Mutating a nanobody against a Pseudonocardiaceae enoyl-CoA hydratase/isomerase family protein

Target sequence: MLDLEERDGVAVIHLHGRGHNRLDTQLLWRLAAAMEFVGPSRPVVLTGHRATFAIGAEVAPPGAGDLLAAQDTALRAVSGHPAPVIAAVNGDAIDTGFALAAAADFRLMERGLIGTVFSPRGAAPLSAAARELVHSAFVRCGVPTPSGALAFTAAEVESAGFVERPRRVAHLLDEAVRHARGIVRIPQQA

Starting nanobody (VHH) sequence: QVQLVESGGGLVQAGGSLRLSCAVSGRTPSNGAVGWFRQAPGKEREFVATIEWSFEITLYADSVKGRFTISRDTAKNMVFLQMNSLKIEDTALYYCAVLDLSRGGDVKNAADYDYWGQGTQVTVSS

Computed backbone of the complex, before any changes:
Amino acid sequence: MLDLEERDGVAVIHLHGRGHNRLDTQLLWRLAAAMEFVGPSRPVVLTGHRATFAIGAEVAPPGAGDLLAAQDTALRAVSGHPAPVIAAVNGDAIDTGFALAAAADFRLMERGLIGTVFSPRGAAPLSAAARELVHSAFVRCGVPTPSGALAFTAAEVESAGFVERPRRVAHLLDEAVRHARGIVRIPQQA
Amino acid sequence: QVQLVESGGGLVQAGGSLRLSCAVSGRTPSNGAVGWFRQAPGKEREFVATIEWSFEITLYADSVKGRFTISRDTAKNMVFLQMNSLKIEDTALYYCAVLDLSRGGDVKNAADYDYWGQGTQVTVSS
Repeated sequence: MLDLEERDGVAVIHLHGRGHNRLDTQLLWRLAAAMEFVGPSRPVVLTGHRATFAIGAEVAPPGAGDLLAAQDTALRAVSGHPAPVIAAVNGDAIDTGFALAAAADFRLMERGLIGTVFSPRGAAPLSAAARELVHSAFVRCGVPTPSGALAFTAAEVESAGFVERPRRVAHLLDEAVRHARGIVRIPQQA
Repeated sequence: QVQLVESGGGLVQAGGSLRLSCAVSGRTPSNGAVGWFRQAPGKEREFVATIEWSFEITLYADSVKGRFTISRDTAKNMVFLQMNSLKIEDTALYYCAVLDLSRGGDVKNAADYDYWGQGTQVTVSS
């Protein structure tokens, strides 16, 4: 599920996915539709629910193709959005969730882990757009060729300059909205 | 060509409820938003609520959030505005409108909407 609200001219998208906020096919299609719905002129804040920003989804065959298509569509909608996009990373941002945070122009990270993880069934499948965003994010974190799954704490990626920390934890969303309003202009990533 | 017909307006006491309907004909909105706007005498037309057709993504004006609910029925090609806890300041002529999202535009900006209905009057008395 996905909820949209507006705060001071900024569209705030709350991700309320199933299974600890998994980015499944349905949620990704809803996110892509939401990015189009908010329009090219409106700044966006993306945030998750409870202890999770967003994590990768598991899919049984034959659904893998649909999941990968939905990932590409949603991630390109976020990374190509003409107005500022801020990721308010309230918690874990893993696999596709790491790619989603990387697709934003700016990241405020409150807590949790960000990166990739091993699972008993292997890594969550990543589309071409997701893999490119993850690779670019690892480069920005100083680890351009990780030998396997790798996740960071908020402090570690702050030290690398990939995220900033909110000044006060209870103000993550308010701070993200201020950044999105253009208090700090965020250049489009190359 | 898209034609819009609003209905369900009327006189209601403060605290009461009313349900507006918008029948969309001519062309089914597939990649569109259907919005409700209102205009009180002497004021500019203001945004009330909007709904994205395919996934039911909604957005509300702050003044109506929690009191009004927008919904749609794809089988009947209709959009509804359920108005609860009505206040005197909700008195206005209510319009529905369609925006083609494929062309972009601001779903809160009346000027970006392509097709408009004639409006239905809502009057809230004390």

The target site spans a helical face (Q26, W29, R30, A33, A34, E36, F37, V38), strand residues (L2, L4, E5, E6) and a loop (G39, P40, R42). Numbering is sequential along each chain and follows no antibody scheme. All structures and binding outcomes here are computed predictions, not measurements. Each step mutates the best design so far, called the baseline, and is compared with it.

1. In the binder's CDR3, L101 rests against target F37, and G104 grazes target P40. Which tag fits the prediction for L101->G/G104->Q: better, worse or tie? Result: Worse, by a wide margin. G101 makes no lasting contact, Q104 still only grazes P40, and binder N31 loses its hydrogen bond to target E36. Removing leucine probably uncovers part of the F37 ring, though either mutation could contribute. The baseline stays.

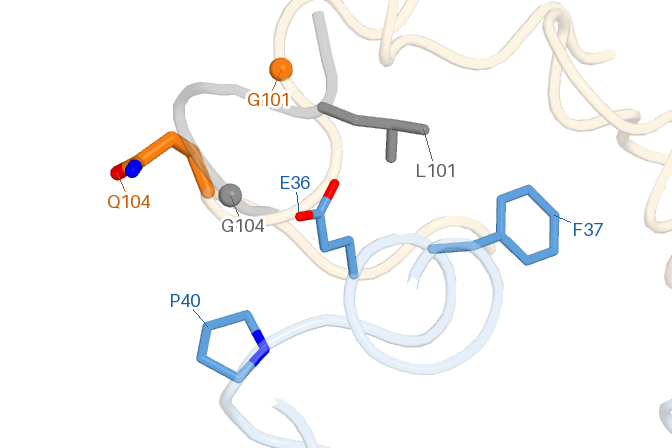
L101->G/G104->Q, with old side chains gray, new ones orange, and target E36, F37 and P40 blue. Each close-up shows one of several predicted models, with close polar atoms joined by dashes; the text counts only contacts that most of the models share.

2. Binder N31 (CDR1) hydrogen-bonds to target E36. Binder F55 (CDR2) lies against target W29, R30 and A33, with a backbone hydrogen bond to R30, while N109 (CDR3) has no steady partner. True or false: N31->S/F55->Y/N109->R changes predicted binding very little? Result: False; predicted binding improves, and this variant becomes the baseline. S31 and Y55 repeat their predecessors' contacts and R109 remains unengaged, so the contacts do not explain the gain.

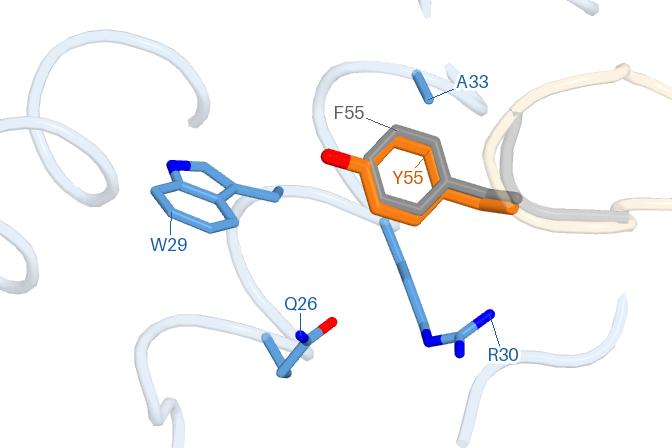
F55->Y beside target Q26, W29, R30 and A33.

3. Binder S31 hydrogen-bonds to target E36, I57 (CDR2) touches target L4, A33, A34 and F37, and D106 (CDR3) forms a salt bridge with target R42. Would you call S31->H/I57->Y/D106->Q a gain or a loss? Result: A large predicted loss, so the baseline stays. H31 keeps the bond and leans on target A33 and E36, Y57 adds target L2 and a hydrogen bond to the R30 backbone, and Q106 trades the salt bridge for target G39, P40 and S41. Binder A33 loses target F37, and binder L59 loses target L4 and E5. The added contacts apparently cannot repay the lost charge pair and packing.

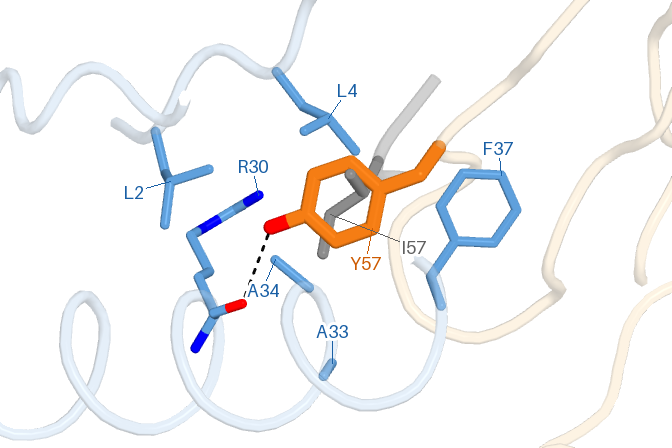
I57->Y among target L2, L4, R30, A33, A34 and F37.

4. Binder E52 (CDR2) sits against target F37, L101 against target E36 and F37, and G104 skims target P40. Does E52->D/L101->G/G104->P improve binding? Result: No, predicted binding is far worse, and the mutations are dropped. D52 retains F37 and P104 settles against P40, but G101 only brushes E36, and binder S31 loses its hydrogen bond. The resemblance to step 1 suggests that L101 supports this region, although position 104 changes both times.

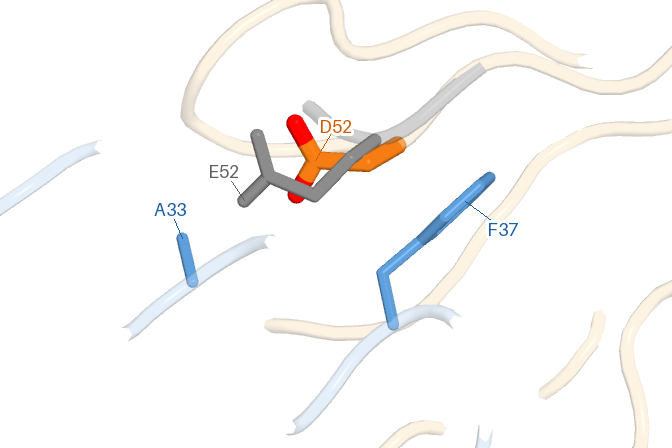
E52->D beside target A33 and F37.

5. Binder E52 and I57 both touch target F37, and I57 also meets target L4, A33 and A34. How does E52->H/I57->L affect the thermodynamic favorability of binding? Result: It is predicted to go down, so the baseline holds. H52 retains F37, while L57 keeps the helix but loses L4. Binder K65 gains a hydrogen bond to the backbone of target E6, and binder K108 stops packing against E6. This step alone cannot separate the two mutations.

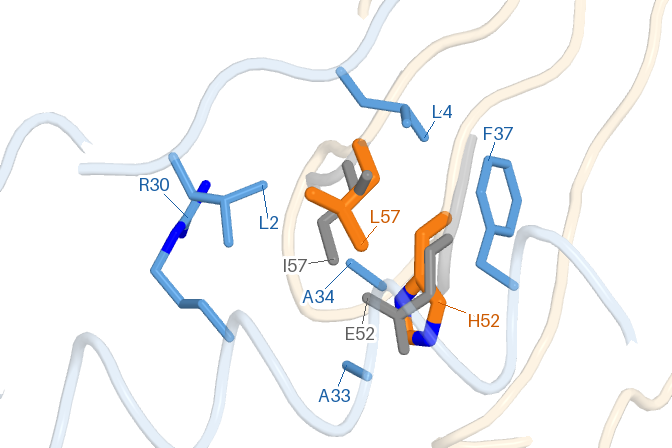
E52->H/I57->L with target L2, L4, R30, A33, A34 and F37.

6. Binder E52 contacts target F37, while Y55 covers target W29, R30 and A33 and makes a backbone hydrogen bond to R30. Is E52->H/Y55->F something you would regret ordering? Result: Probably; modeled binding gets worse, and neither mutation is kept. H52 touches target A33 as well as F37, and F55 keeps its packing without the hydrogen bond. Histidine at 52, shared with step 5, is the likelier culprit.

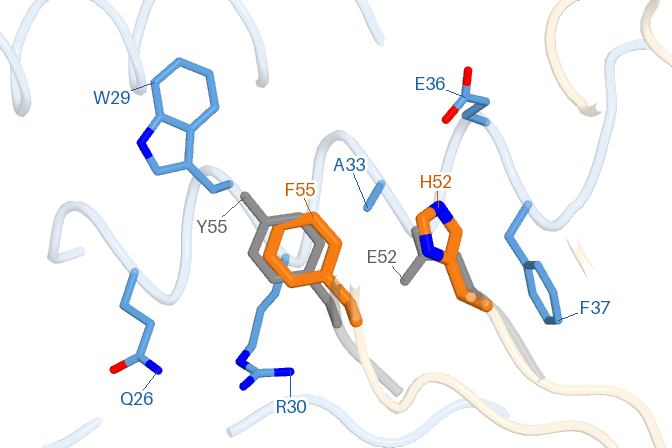
E52->H/Y55->F with target Q26, W29, R30, A33, E36 and F37.

7. Binder G32 (CDR1) has no steady partner, E52 meets target F37, and Y55 lies along target W29, R30 and A33. How would you tag G32->F/E52->S/Y55->F: better, worse or tie? Result: Far worse in the prediction, leaving the baseline in place. F32 finds no partner, S52 retains F37, and F55 keeps the backbone bond to R30 but no longer packs against it. Binder S31 loses its bond to target E36. Shortening residue 52 may unsettle the surrounding loops.

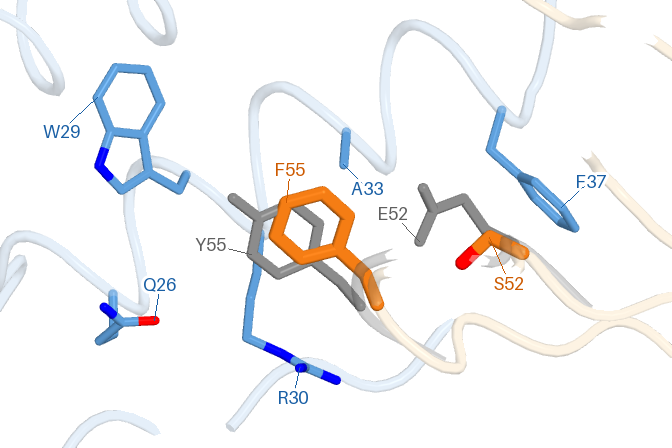
E52->S/Y55->F with target Q26, W29, R30, A33 and F37.

8. Binder L59 (CDR2) rests on target L4 and E5, and S102 (CDR3) brushes target E36. True or false: L59->K/S102->H changes binding very little? Result: False; predicted binding deteriorates sharply, and the variant is discarded. It cannot be placed reliably on the target, so its contacts are unknown. A charge beside nonpolar L4 may be costly, or histidine may crowd CDR3.

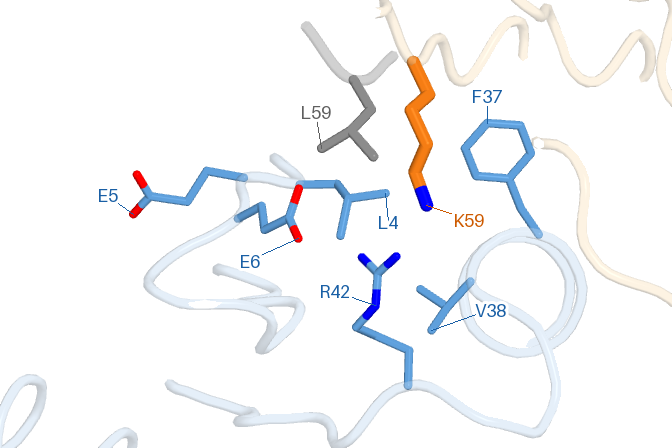
L59->K with target L4, E5, E6, F37, V38 and R42.

9. Binder G32 makes no lasting contact, while I57 touches target L4, A33, A34 and F37. In your view, is G32->F/I57->L a gain or a loss? Result: A predicted gain, and both mutations enter the baseline. F32 remains unengaged, and L57 keeps all but L4. Binder K65 gains a hydrogen bond to the target E6 backbone, and binder L59 loses target E5. These shifts offer no clear explanation. Both mutations appear in earlier losses alongside an E52 replacement, which casts further suspicion on changing E52.

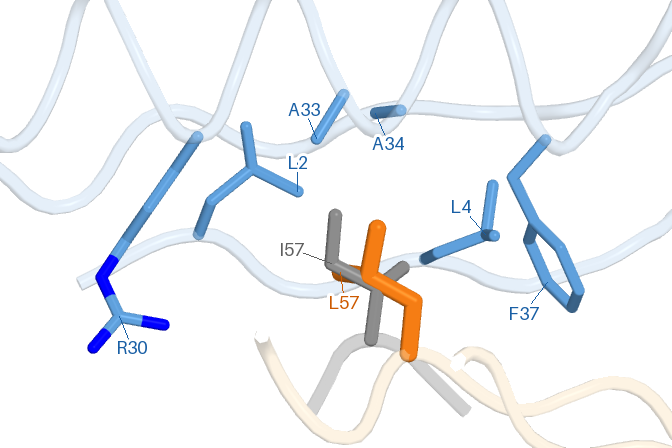
I57->L among target L2, L4, R30, A33, A34 and F37.

10. Binder E52 touches target F37, L59 now meets target L4 and F37, and G104 grazes target P40. Does E52->M/L59->W/G104->L improve binding? Result: No, computed binding is much worse, and the baseline stands. No dependable arrangement of the complex emerges. Tryptophan may be too bulky for the space leucine fills, but any of the mutations could be responsible.

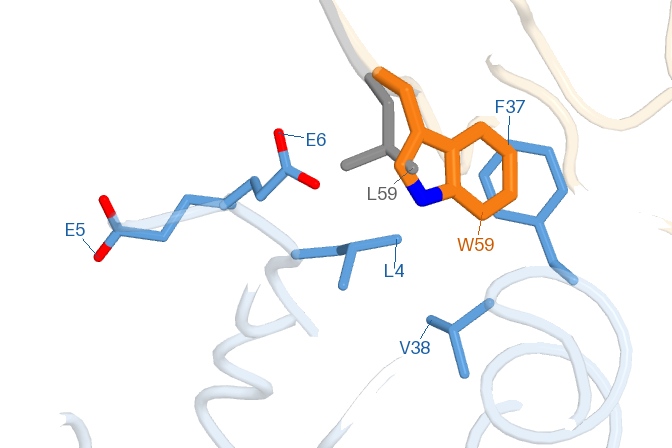
L59->W, superimposed on the earlier design's pose, with target L4, E5, E6, F37 and V38.

11. In the binder's CDR2, E52 lies against target F37, and S54 has no steady partner. What does E52->H/S54->N do to the thermodynamic favorability of binding? Result: It is predicted to fall steeply, so neither mutation is kept. H52 still meets F37, N54 stays unengaged, and binder K65 loses its bond to the target E6 backbone. Simply touching F37 seems insufficient at 52; glutamate's length and charge may both matter.

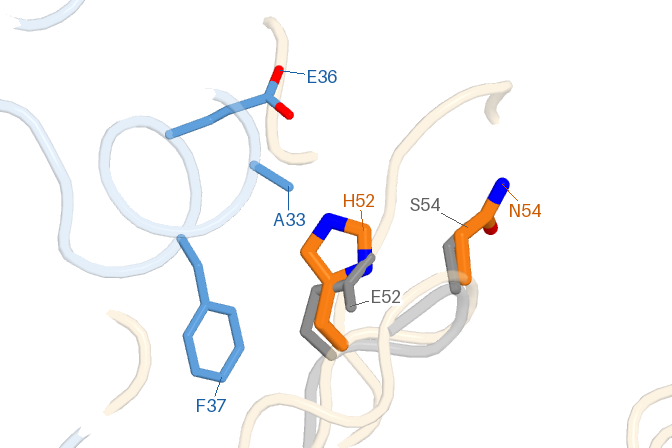
E52->H/S54->N with target A33, E36 and F37.

12. Binder L101 leans on target E36 and F37, and D106 pairs with target R42. Would you regret ordering L101->I/D106->K? Result: Probably; predicted binding gets far worse, and the baseline is retained. The modeled placement is too uncertain for contacts to be read. Lysine plausibly turns attraction to R42 into repulsion, and isoleucine's branching near the backbone may also fit poorly.

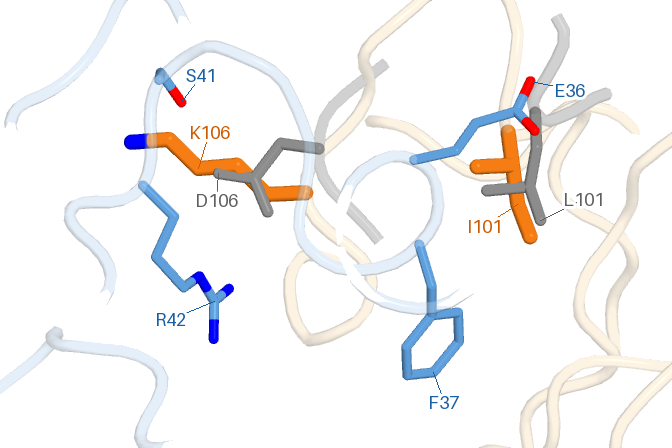
L101->I/D106->K with target E36, F37, S41 and R42.

13. Binder S31 hydrogen-bonds to target E36, E52 contacts target F37, and G104 skims target P40. Which tag suits S31->K/E52->W/G104->M: better, worse or tie? Result: Much worse as computed, with no trustworthy binding geometry, so the baseline stays. Lysine could in principle pair with E36, but every mutation here adds bulk, and crowding may outweigh that attraction.

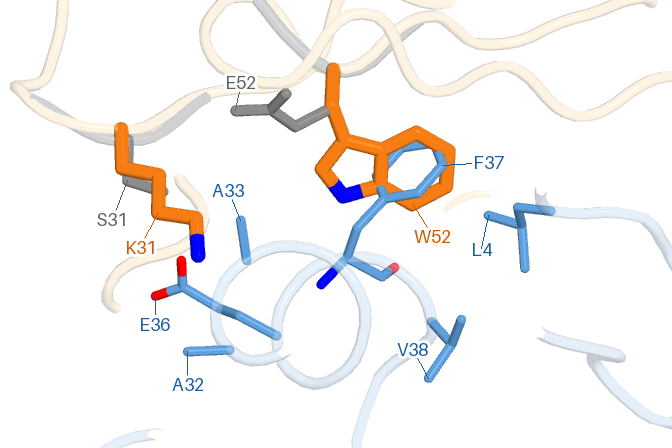
S31->K/E52->W, superimposed on the earlier design's pose, with target L4, A32, A33, E36, F37 and V38.

14. Binder S31 bonds to target E36, T50 (CDR2) sits against target F37, and G104 brushes target P40. True or false: S31->L/T50->I/G104->Q leaves binding nearly unchanged? Result: False; modeled binding deteriorates greatly, and the variant is dropped. I50 retains F37 and Q104 rests on P40, but L31, whose side chain cannot hydrogen-bond, only grazes E36. Binder A33 loses target F37, and binder L101 loses target E36. The missing bond and crowding near F37 are plausible causes.

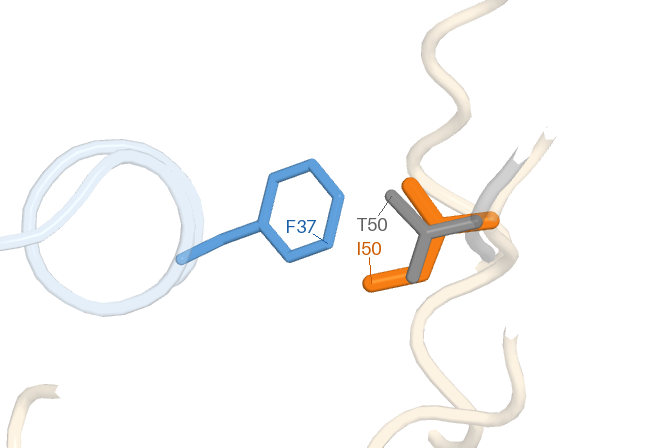
T50->I beside target F37.

15. Binder I51 (CDR2) and G104 make only glancing contact with target F37 and P40, respectively. Would you judge I51->G/G104->L a gain or a loss? Result: A large predicted loss, so the baseline holds. G51 still grazes F37, and L104 now nestles against P40, which does not explain the drop. The cost may lie within the nanobody, where I51 could support the fold and G104 could permit a tight turn.

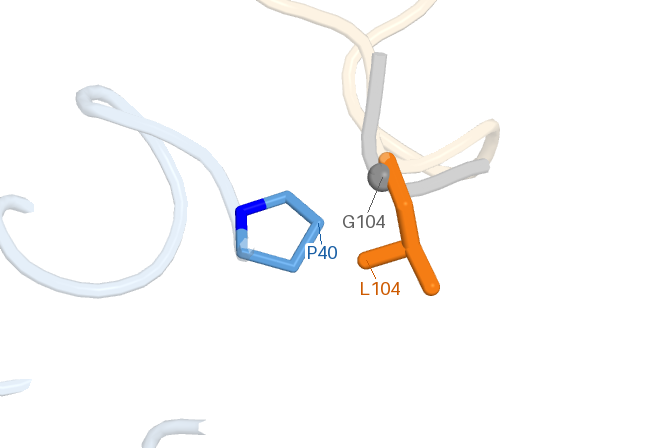
G104->L beside target P40.

16. Binder Y55 lies against target W29, R30 and A33. In CDR3, V107 touches target F37, while K108 rests on target E6 and R42 and forms a salt bridge with E6. Does Y55->F/V107->P/K108->L improve binding? Result: Yes, predicted binding improves, and all three mutations are kept. F55 regains the backbone bond to R30, P107 adds target V38, and L108 keeps both neighbors without the salt bridge. Binder L59 regains target E5, while binder D62 comes close to the like-charged E6. Proline may stiffen the loop, and leucine may relieve repulsion from R42, but no mutation is isolated.

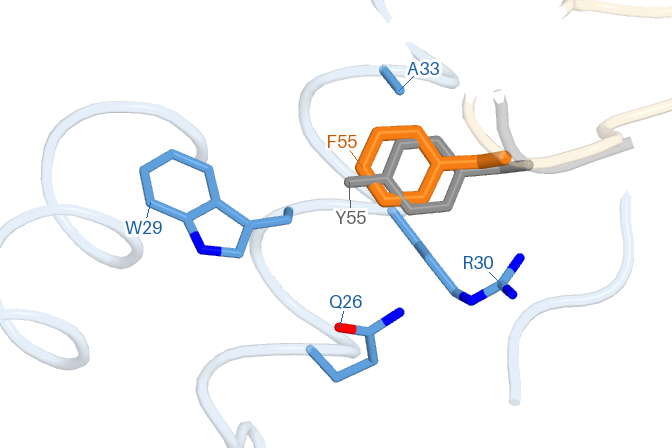
Y55->F beside target Q26, W29, R30 and A33.

The best design is that of step 16, predicted to bind far better than the start, with a confidently modeled interface. It carries N31->S/G32->F/I57->L/V107->P/K108->L/N109->R, with position 55 back at phenylalanine.

Final sequence: QVQLVESGGGLVQAGGSLRLSCAVSGRTPSSFAVGWFRQAPGKEREFVATIEWSFELTLYADSVKGRFTISRDTAKNMVFLQMNSLKIEDTALYYCAVLDLSRGGDPLRAADYDYWGQGTQVTVSS

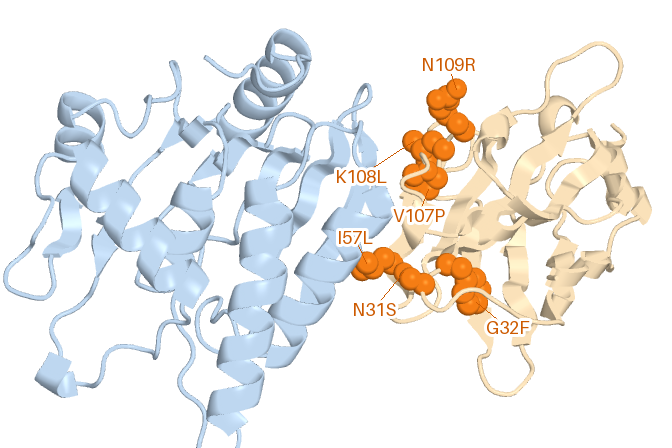
The whole final complex, with the target pale blue, the binder pale orange and side chains that differ from the start as orange spheres.

What does this target want from a binder? The predictions favor surrounding target F37 with binder A33, T50, E52, L57, L59, L101 and P107, mostly small or medium nonpolar side chains. They also favor an aromatic residue at binder 55 against target W29, R30 and A33, a small hydrogen-bonding residue at 31 for target E36, and an aspartate at 106 for target R42. Leucine serves at binder 108 without a salt bridge, and framework K65 bonds to the target E6 backbone.

The predictions disfavor every variant that replaces binder E52, L59, L101, G104 or D106, or that puts a bulky residue at 31. Because mutations always come in groups, these are patterns and not proof about single residues. They argue for preserving the packing around target F37 and the polar links to target E36 and R42, and against adding bulk merely to touch more of the target.